Student: The target is the protein component of ribonuclease P from Shouchella clausii: MKKEQRIKKNREFSAVFKKGSSMANRQFVLYVLPKEGQDRLRLGLSVSKRVGNAVCRNRIKRLVRAAFHELEGQLRPDCDYVVIARNPARDLSFKEVRSSLEHVMKKAKVLAPLYGNRKKDS

The starting binder is a nanobody: EVQLLESGGGEVQPGGSLRLSCAASGFTFSDYDMSWYRQAPGKQREWVSTILYEGFPLYAESVKGRFTISRDNAKNTLYLQMSSLRAEDTAVYYCAKASPEAPGVDSESDYDYWGQGTLVTVKP

The predicted pose of the binder on its target:
């Protein structure tokens, strides 16, 4: 993921939390805020201190960013996303992180169908 | 031995408010996601709201902005503050406890224990 696609400012996180819709499963909470006119998705990450130390938290952040990178072509680009990693996400493999994120993304209706996409990456 | 006891239901006028409570016992309340479901006559039970054990609330679209879920882990109690009530909110409201290994948070299969329900009636 490119650096400009990362949500870092507290005001931007707060906007997503206040105005966005939220979905969750056992491992993650996903907030989604539509952003009219935005060409590429932005991603903010929050990992609870209950997940572990800085090394553990940074590992899960890397896996979530990698999953978003792989899925970007299927995700609505005109949204800001905030992902909160819950305690059960601590020891997930990359495959498990990706699968769990896909589950909440489908519930949030932000994934495009594989074969009849409204928007196609080239 | 898990018990979930709902209370606070009753009749209200449209636009009115009620607060539902669910007293929980027989498990470590603070470790589990908790939900409210409701069932109107002749309809399937529908998800209303979940509060995660971390305190994050989730709402069905039909109740967003009108209902507030909360929990008091010191009192082992789940709450649902309902406002701006409408006729379509008339239902029996159920408290539910997440299964230990539930894969999700808003499907009936994610919940292993249910209360007896409390009736909410919104006139006309």
């Amino acid at each position: 993921m490119k650096k400009e696609q990362r949500i870092k400012k507290n005001r931007e996180f707060s906007a997503v939390f206040k105005k966005g819709s939220s979905m969750a499963n056992r491992q993650f909470v996903l907030y989604v805020l539509p952003k009219e006119g935005q060409d590429r998705l932005r991603l903010g990450l929050s990992v609870s201190k209950r997940v572990g130390n800085a090394v553990c938290r940074n590992r899960i952040k890397r896996l979530v960013r990698a999953a978003f990178h792989e899925l970007e072509g299927q995700l609505r680009p005109d949204c800001d996303y905030v992902v909160i990693a819950r305690n059960p996400a601590r020891d997930l493999s990359f495959k498990e992180v990706r699968s769990s994120l896909e589950h909440v993304m489908k519930k949030a209706k932000v994934l495009a169908p594989l074969y009849g996409n409204r928007k196609k990456d080239s | 031995e898990v018990q979930l006891l709902e209370s606070g239901g009753g009749e209200v006028q449209p636009g009115g408010s009620l607060r539902l409570s669910c007293a929980a016992s027989g498990f470590t309340f603070s470790d589990y996601d908790m939900s409210w479901y409701r069932q109107a006559p002749g309809k399937q039970r529908e998800w209303v709201s979940t509060i995660l054990y971390e305190g994050f609330p989730l709402y069905a679209e039909s109740v967003k902005g009108r209902f507030t879920i909360s929990r008091d882990n010191a009192k082992n109690t789940l709450y649902l503050q309902m406002s701006s009530l409408r006729a379509e909110d008339t239902a029996v409201y159920y408290c539910a406890k997440a299964s230990p290994e539930a894969p999700g948070v808003d499907s009936e299969s994610d919940y292993d224990y249910w209360g007896q329900g409390t009736l909410v009636t919104v006139k006309p």

Where do they meet?

Tutor: Across the target's strands and nearby basic residues. Numbering runs sequentially along each chain, without an antibody scheme. In the binder's CDR2 loop, Phe56 rests on target Ile84, and Leu58 on target Ser22, Met23 and Ala24. Binder Asp33 and Glu54 form salt bridges with target Arg86, while CDR3 reaches target Ala24, Asn25, Arg26 and Lys107. All structures and binding effects here are computed, with no experimental test.

Student: What does Leu52→Arg + Glu101→Tyr do?

Tutor: It scores below the starting design, which remains the incumbent. Leu52 lay against target Arg86, Glu101 had no stable partner, and the variant cannot be placed reliably. Repulsion between arginines is plausible, but neither mutation is tested alone.

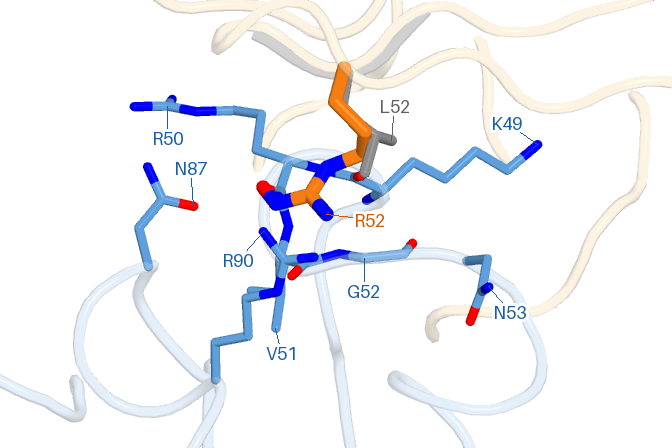
Leu52→Arg near target Arg50, Asn87 and Arg90, with the old binder overlaid on the new pose, the old side chain gray, the new one orange and target residues blue. In every panel, a dashed line is a polar contact in that particular model; the text counts only contacts that most of the models share.

Student: And Phe56→Ile + Leu58→Val?

Tutor: The predicted effect is positive, making this the incumbent. Position 56 moves its contact from target Ile84 to Val29, while Val58 keeps target Ser22 and Met23 but gives up Ala24. Smaller, branched hydrophobic side chains may sit more comfortably against these strands.

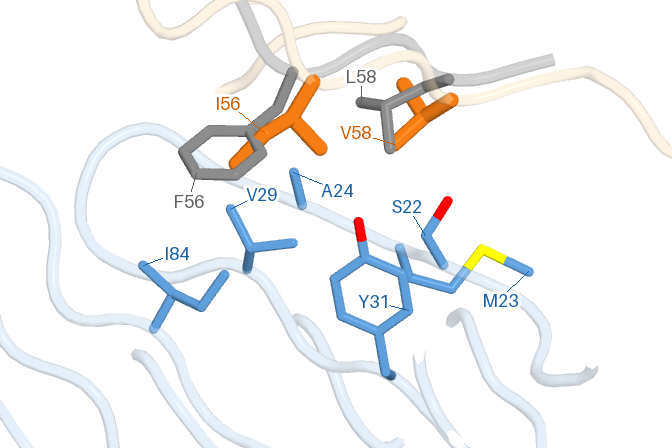
Phe56→Ile + Leu58→Val beside target Ser22, Met23, Ala24, Val29 and Ile84.

Student: What about Val58→Asn + Val105→Asn?

Tutor: That scores far below the incumbent. The valines covered target Ser22 through Asn25, and without them no dependable pose emerges. Polar amides probably substitute poorly for hydrophobic packing, though either mutation could be responsible.

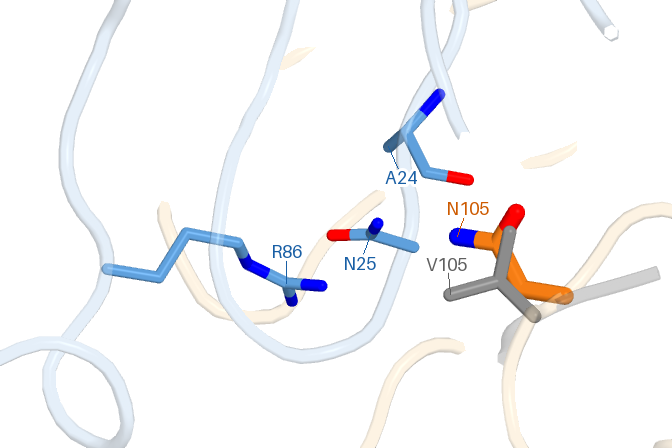
Val105→Asn with target Ala24, Asn25 and Arg86.

Student: How does Ile56→Tyr + Glu101→Trp fare?

Tutor: Its predicted effect is negative. Tyr56 trades target Val29 for Phe17, Tyr31 and Ile84, and position 101 loses a faint contact with target Arg26. Contacts appear with target Ser48 and Arg50, but binder Val58, Pro103 and Val105 each lose one. The larger rings may disturb the surrounding fit.

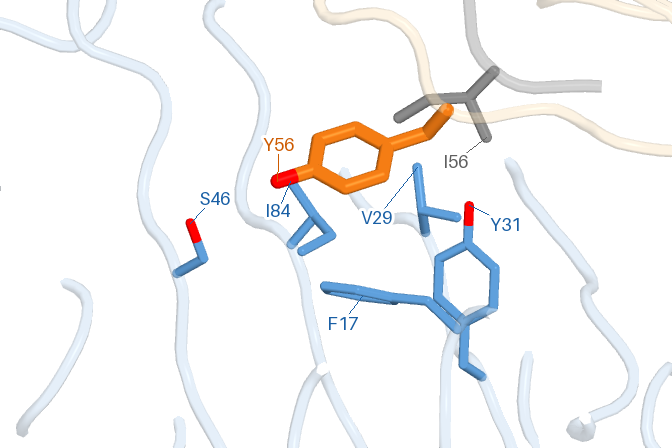
Ile56→Tyr among target Phe17, Val29, Tyr31 and Ile84.

Student: What happens with Ser107→Glu?

Tutor: The predicted effect is probably negative, so the incumbent stays. Serine had no steady partner, whereas glutamate forms a salt bridge with target Lys107, and contacts appear with target Ser21, Arg86 and Asn87. Those gains don't explain the result.

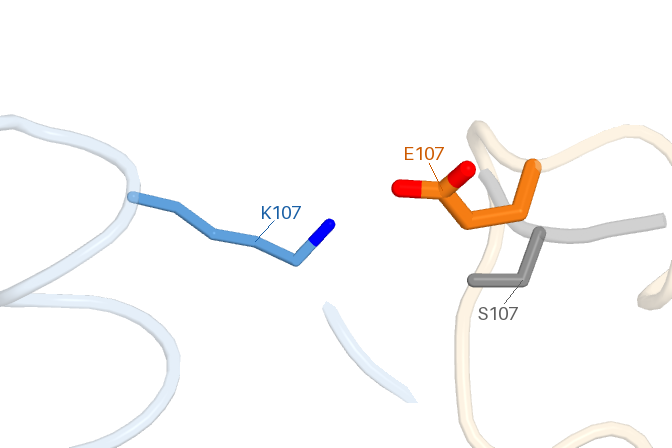
Binder Ser107→Glu beside target Lys107.

Student: And Pro103→Asp?

Tutor: It scores below the incumbent. Pro103 made a backbone-to-backbone hydrogen bond with target Arg26; with aspartate, the binder's placement becomes uncertain. An acid looks attractive near arginine, but it may alter the loop shape behind that bond.

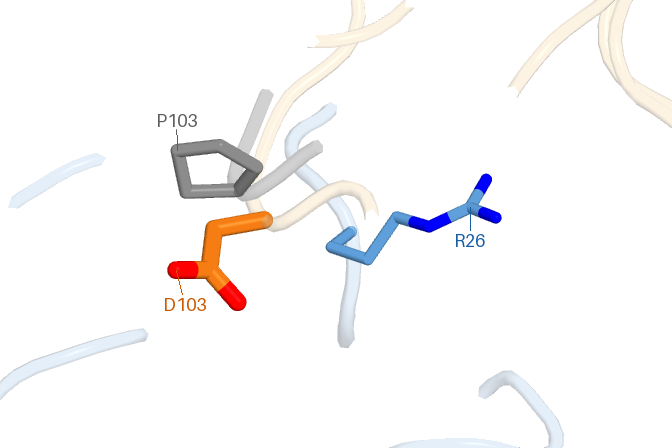
Pro103→Asp beside target Arg26.

Student: What does Asp31→Ser do in CDR1?

Tutor: This variant scores above the incumbent and replaces it. Asp31 only grazed target Arg50, and Ser31 has no consistent contact. Binder Glu54 gains packing against target Arg86, so the benefit may be indirect.

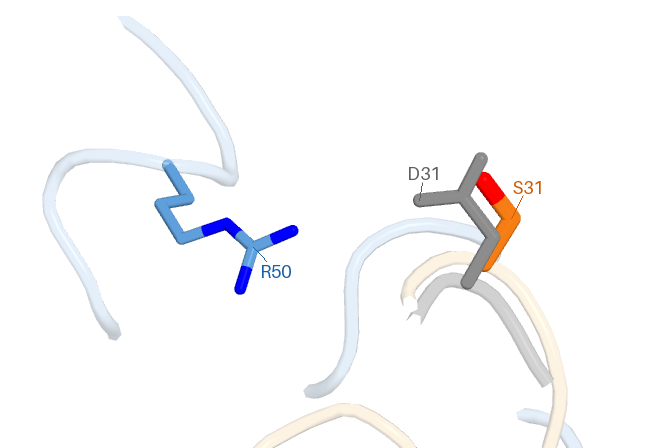
Asp31→Ser near target Arg50.

Student: How about Val105→Met?

Tutor: The predicted effect is strongly negative. Valine nestled against target Ala24 and Asn25, while methionine leaves no reliable pose. Both are hydrophobic, which suggests that valine's compact shape matters.

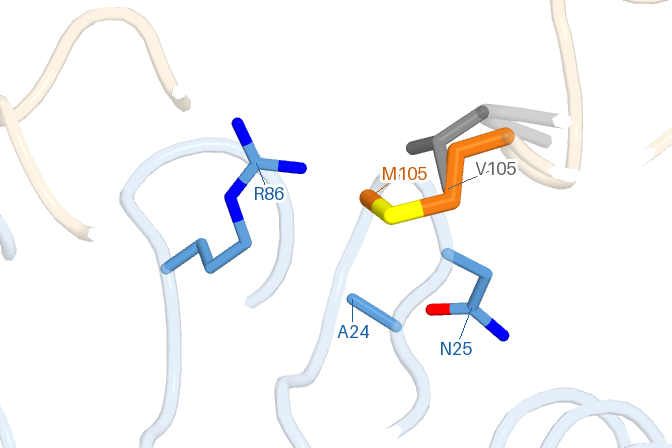
Val105→Met with target Ala24, Asn25 and Arg86.

Student: And Ile56→Phe + Val58→Leu, restoring those starting residues?

Tutor: It scores far below the incumbent. Position 56, which touched target Val29 and Ile84, keeps only Ile84. Leu58 reaches target Ala24, but binder Leu52 loses that contact, and Glu54 loses its packing on target Arg86. The bulkier pair seems to displace its neighbors.

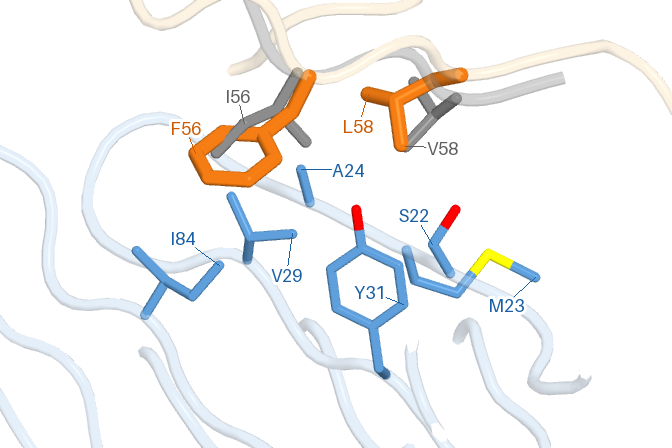
Ile56→Phe + Val58→Leu beside target Ser22, Met23, Ala24, Val29 and Ile84.

Student: What comes of Ala102→Glu?

Tutor: A large negative predicted effect. Alanine merely brushed target Arg26. Glutamate makes a backbone hydrogen bond to it, forms a salt bridge with target Arg50 and lies against Arg86 and Pro88. However, the pose shifts, and binder Leu52, Glu54 and Ile56 lose packing on target Ala24, Arg86 and Val29, respectively. The new contacts apparently cannot compensate.

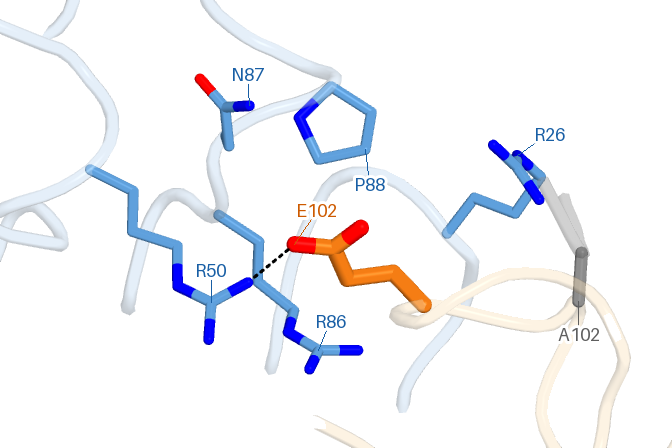
Ala102→Glu among target Arg26, Arg50, Arg86 and Pro88, with the old binder overlaid on the new pose.

Student: What does Ser107→Glu do on the present incumbent?

Tutor: Here the predicted effect is positive, and the mutation is kept. Glutamate again replaces an unengaged serine and pairs with target Lys107, and this time binder Asp106 also gains packing on that lysine. Only Asp31→Ser separates this variant from the earlier one, so the effect may depend on background, although the earlier result is uncertain.

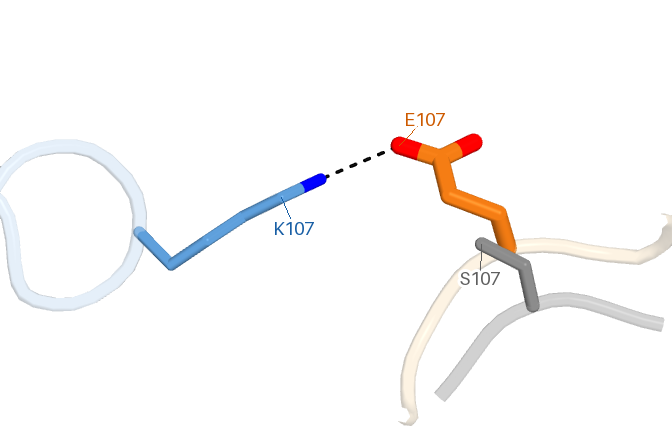
Binder Ser107→Glu with target Lys107.

Student: And Val58→Leu alone?

Tutor: That scores far below the incumbent. Position 58 exchanges target Met23 for Ala24, while binder Trp47, Leu52 and Ile56 lose target Met23, Ala24 and Val29, respectively. One extra carbon appears to crowd the whole patch.

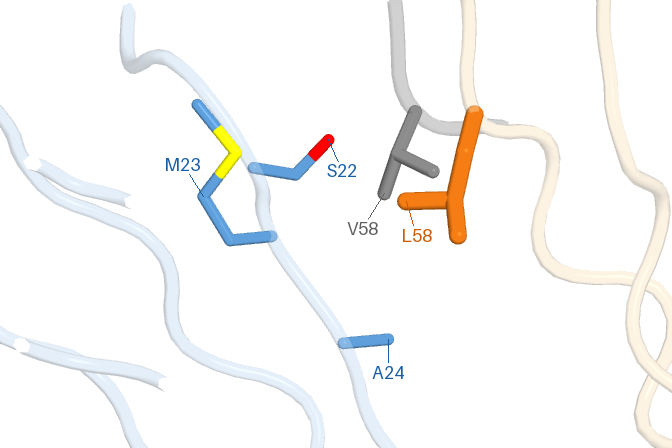
Val58→Leu against target Ser22, Met23 and Ala24.

Student: What about Pro103→Tyr?

Tutor: It scores about level with the incumbent, so proline stays. The backbone bond to target Arg26 survives, showing that it doesn't require proline. The ring adds contacts with target Gln27 and His103, without a clear predicted benefit.

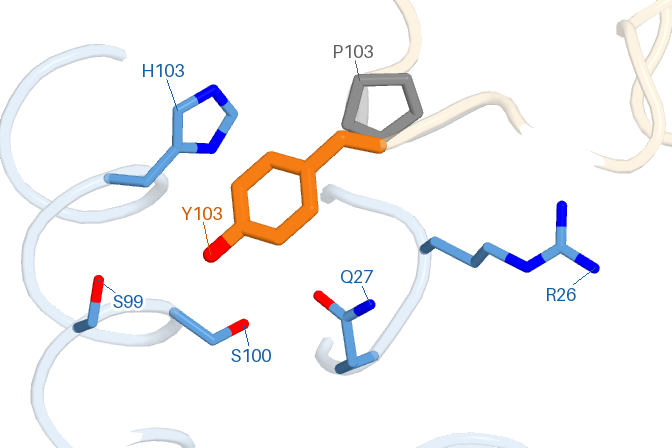
Pro103→Tyr near target Arg26, Gln27 and His103.

Student: How does Ala102→Glu fare with binder Glu107 present?

Tutor: Again the predicted effect is strongly negative. Alanine's light touch on target Arg26 gives way to no trustworthy pose at all. Both backgrounds suggest that this loop position accommodates a longer, charged side chain poorly.

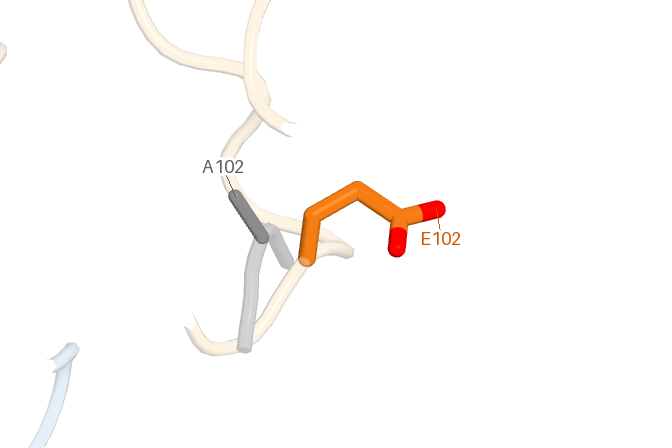
Close-up of Ala102→Glu in the binder.

Student: And Glu101→Phe?

Tutor: The predicted effect is roughly neutral, and glutamate stays. In the incumbent, Glu101 forms a salt bridge with target Arg26, which phenylalanine only skims. Binder Val105 also loses target Asn25. That salt bridge may contribute little overall.

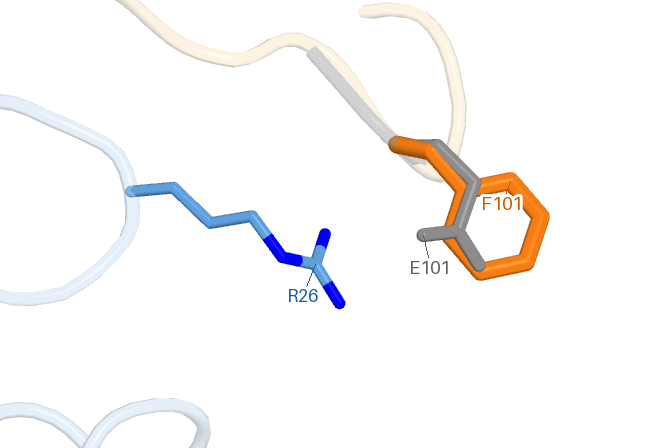
Glu101→Phe beside target Arg26.

Student: What does Pro103→Trp do?

Tutor: It scores far below the incumbent. Tryptophan preserves the backbone bond to target Arg26 and adds contacts with target Gln27, Ser100 and His103. But target Lys107 loses its packing with binder Asp106 and its salt bridge with Glu107, and binder Trp47 leaves target Met23. A ring larger than tyrosine's may push other parts out of place.

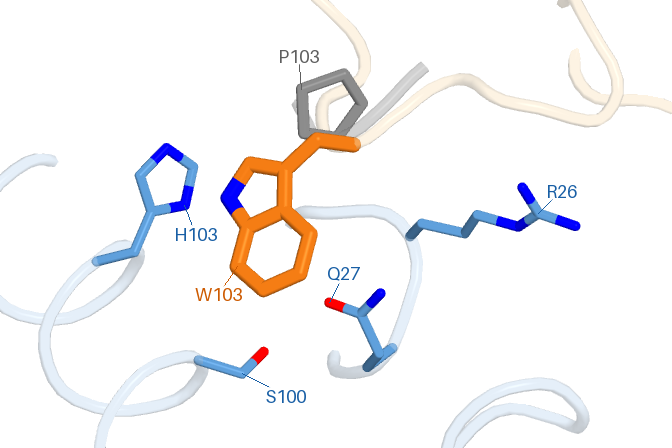
Pro103→Trp among target Arg26, Gln27, Ser100 and His103.

Student: And Tyr53→Glu + Val58→Leu?

Tutor: The predicted effect is large and negative. Tyr53 lay against target Arg86, which glutamate hardly reaches despite its opposite charge. Leu58 adds target Ala24, while binder Trp47, Leu52 and Pro57 lose contacts along that strand. Leucine alone is already costly, so glutamate's share is unclear.

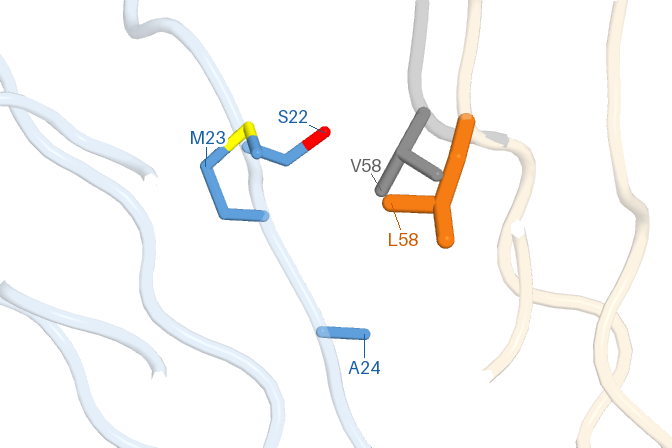
Val58→Leu with target Ser22, Met23 and Ala24.

Student: Which design is best overall?

Tutor: The one carrying Asp31→Ser + Phe56→Ile + Leu58→Val + Ser107→Glu. It scores far above the start, with a confidently predicted interface: EVQLLESGGGEVQPGGSLRLSCAASGFTFSSYDMSWYRQAPGKQREWVSTILYEGIPVYAESVKGRFTISRDNAKNTLYLQMSSLRAEDTAVYYCAKASPEAPGVDEESDYDYWGQGTLVTVKP

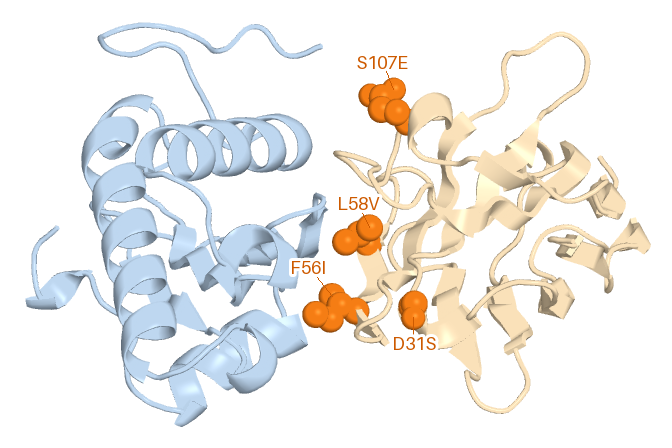
The whole final complex, with the target pale blue, the binder pale orange and side chains that differ from the start as orange spheres.

Student: So what does this target want from a binder?

Tutor: The predictions favor compact hydrophobic side chains along its strands and the adjoining loop: binder Ile56 on target Val29, Val58 on Ser22 and Met23, and Val105 on Ala24 and Asn25. Single mutations support both valines, whereas position 56 only changes alongside another. Binder Trp47 and Leu52 complete this patch.

Around it, the favored design places acids against basic residues: binder Asp33 and Glu54 at target Arg86, with Tyr53 packed alongside, and binder Asp106 and Glu107 at target Lys107. The CDR3 backbone holds target Arg26 through Pro100 and Pro103. Binder position 103 tolerates tyrosine, 101 tolerates phenylalanine, and 31 does better with serine than aspartate.

The predictions disfavor leucine at binder position 58, methionine at 105, glutamate at 102, and aspartate or tryptophan at 103. They also weigh against adding contacts at the expense of the existing packing.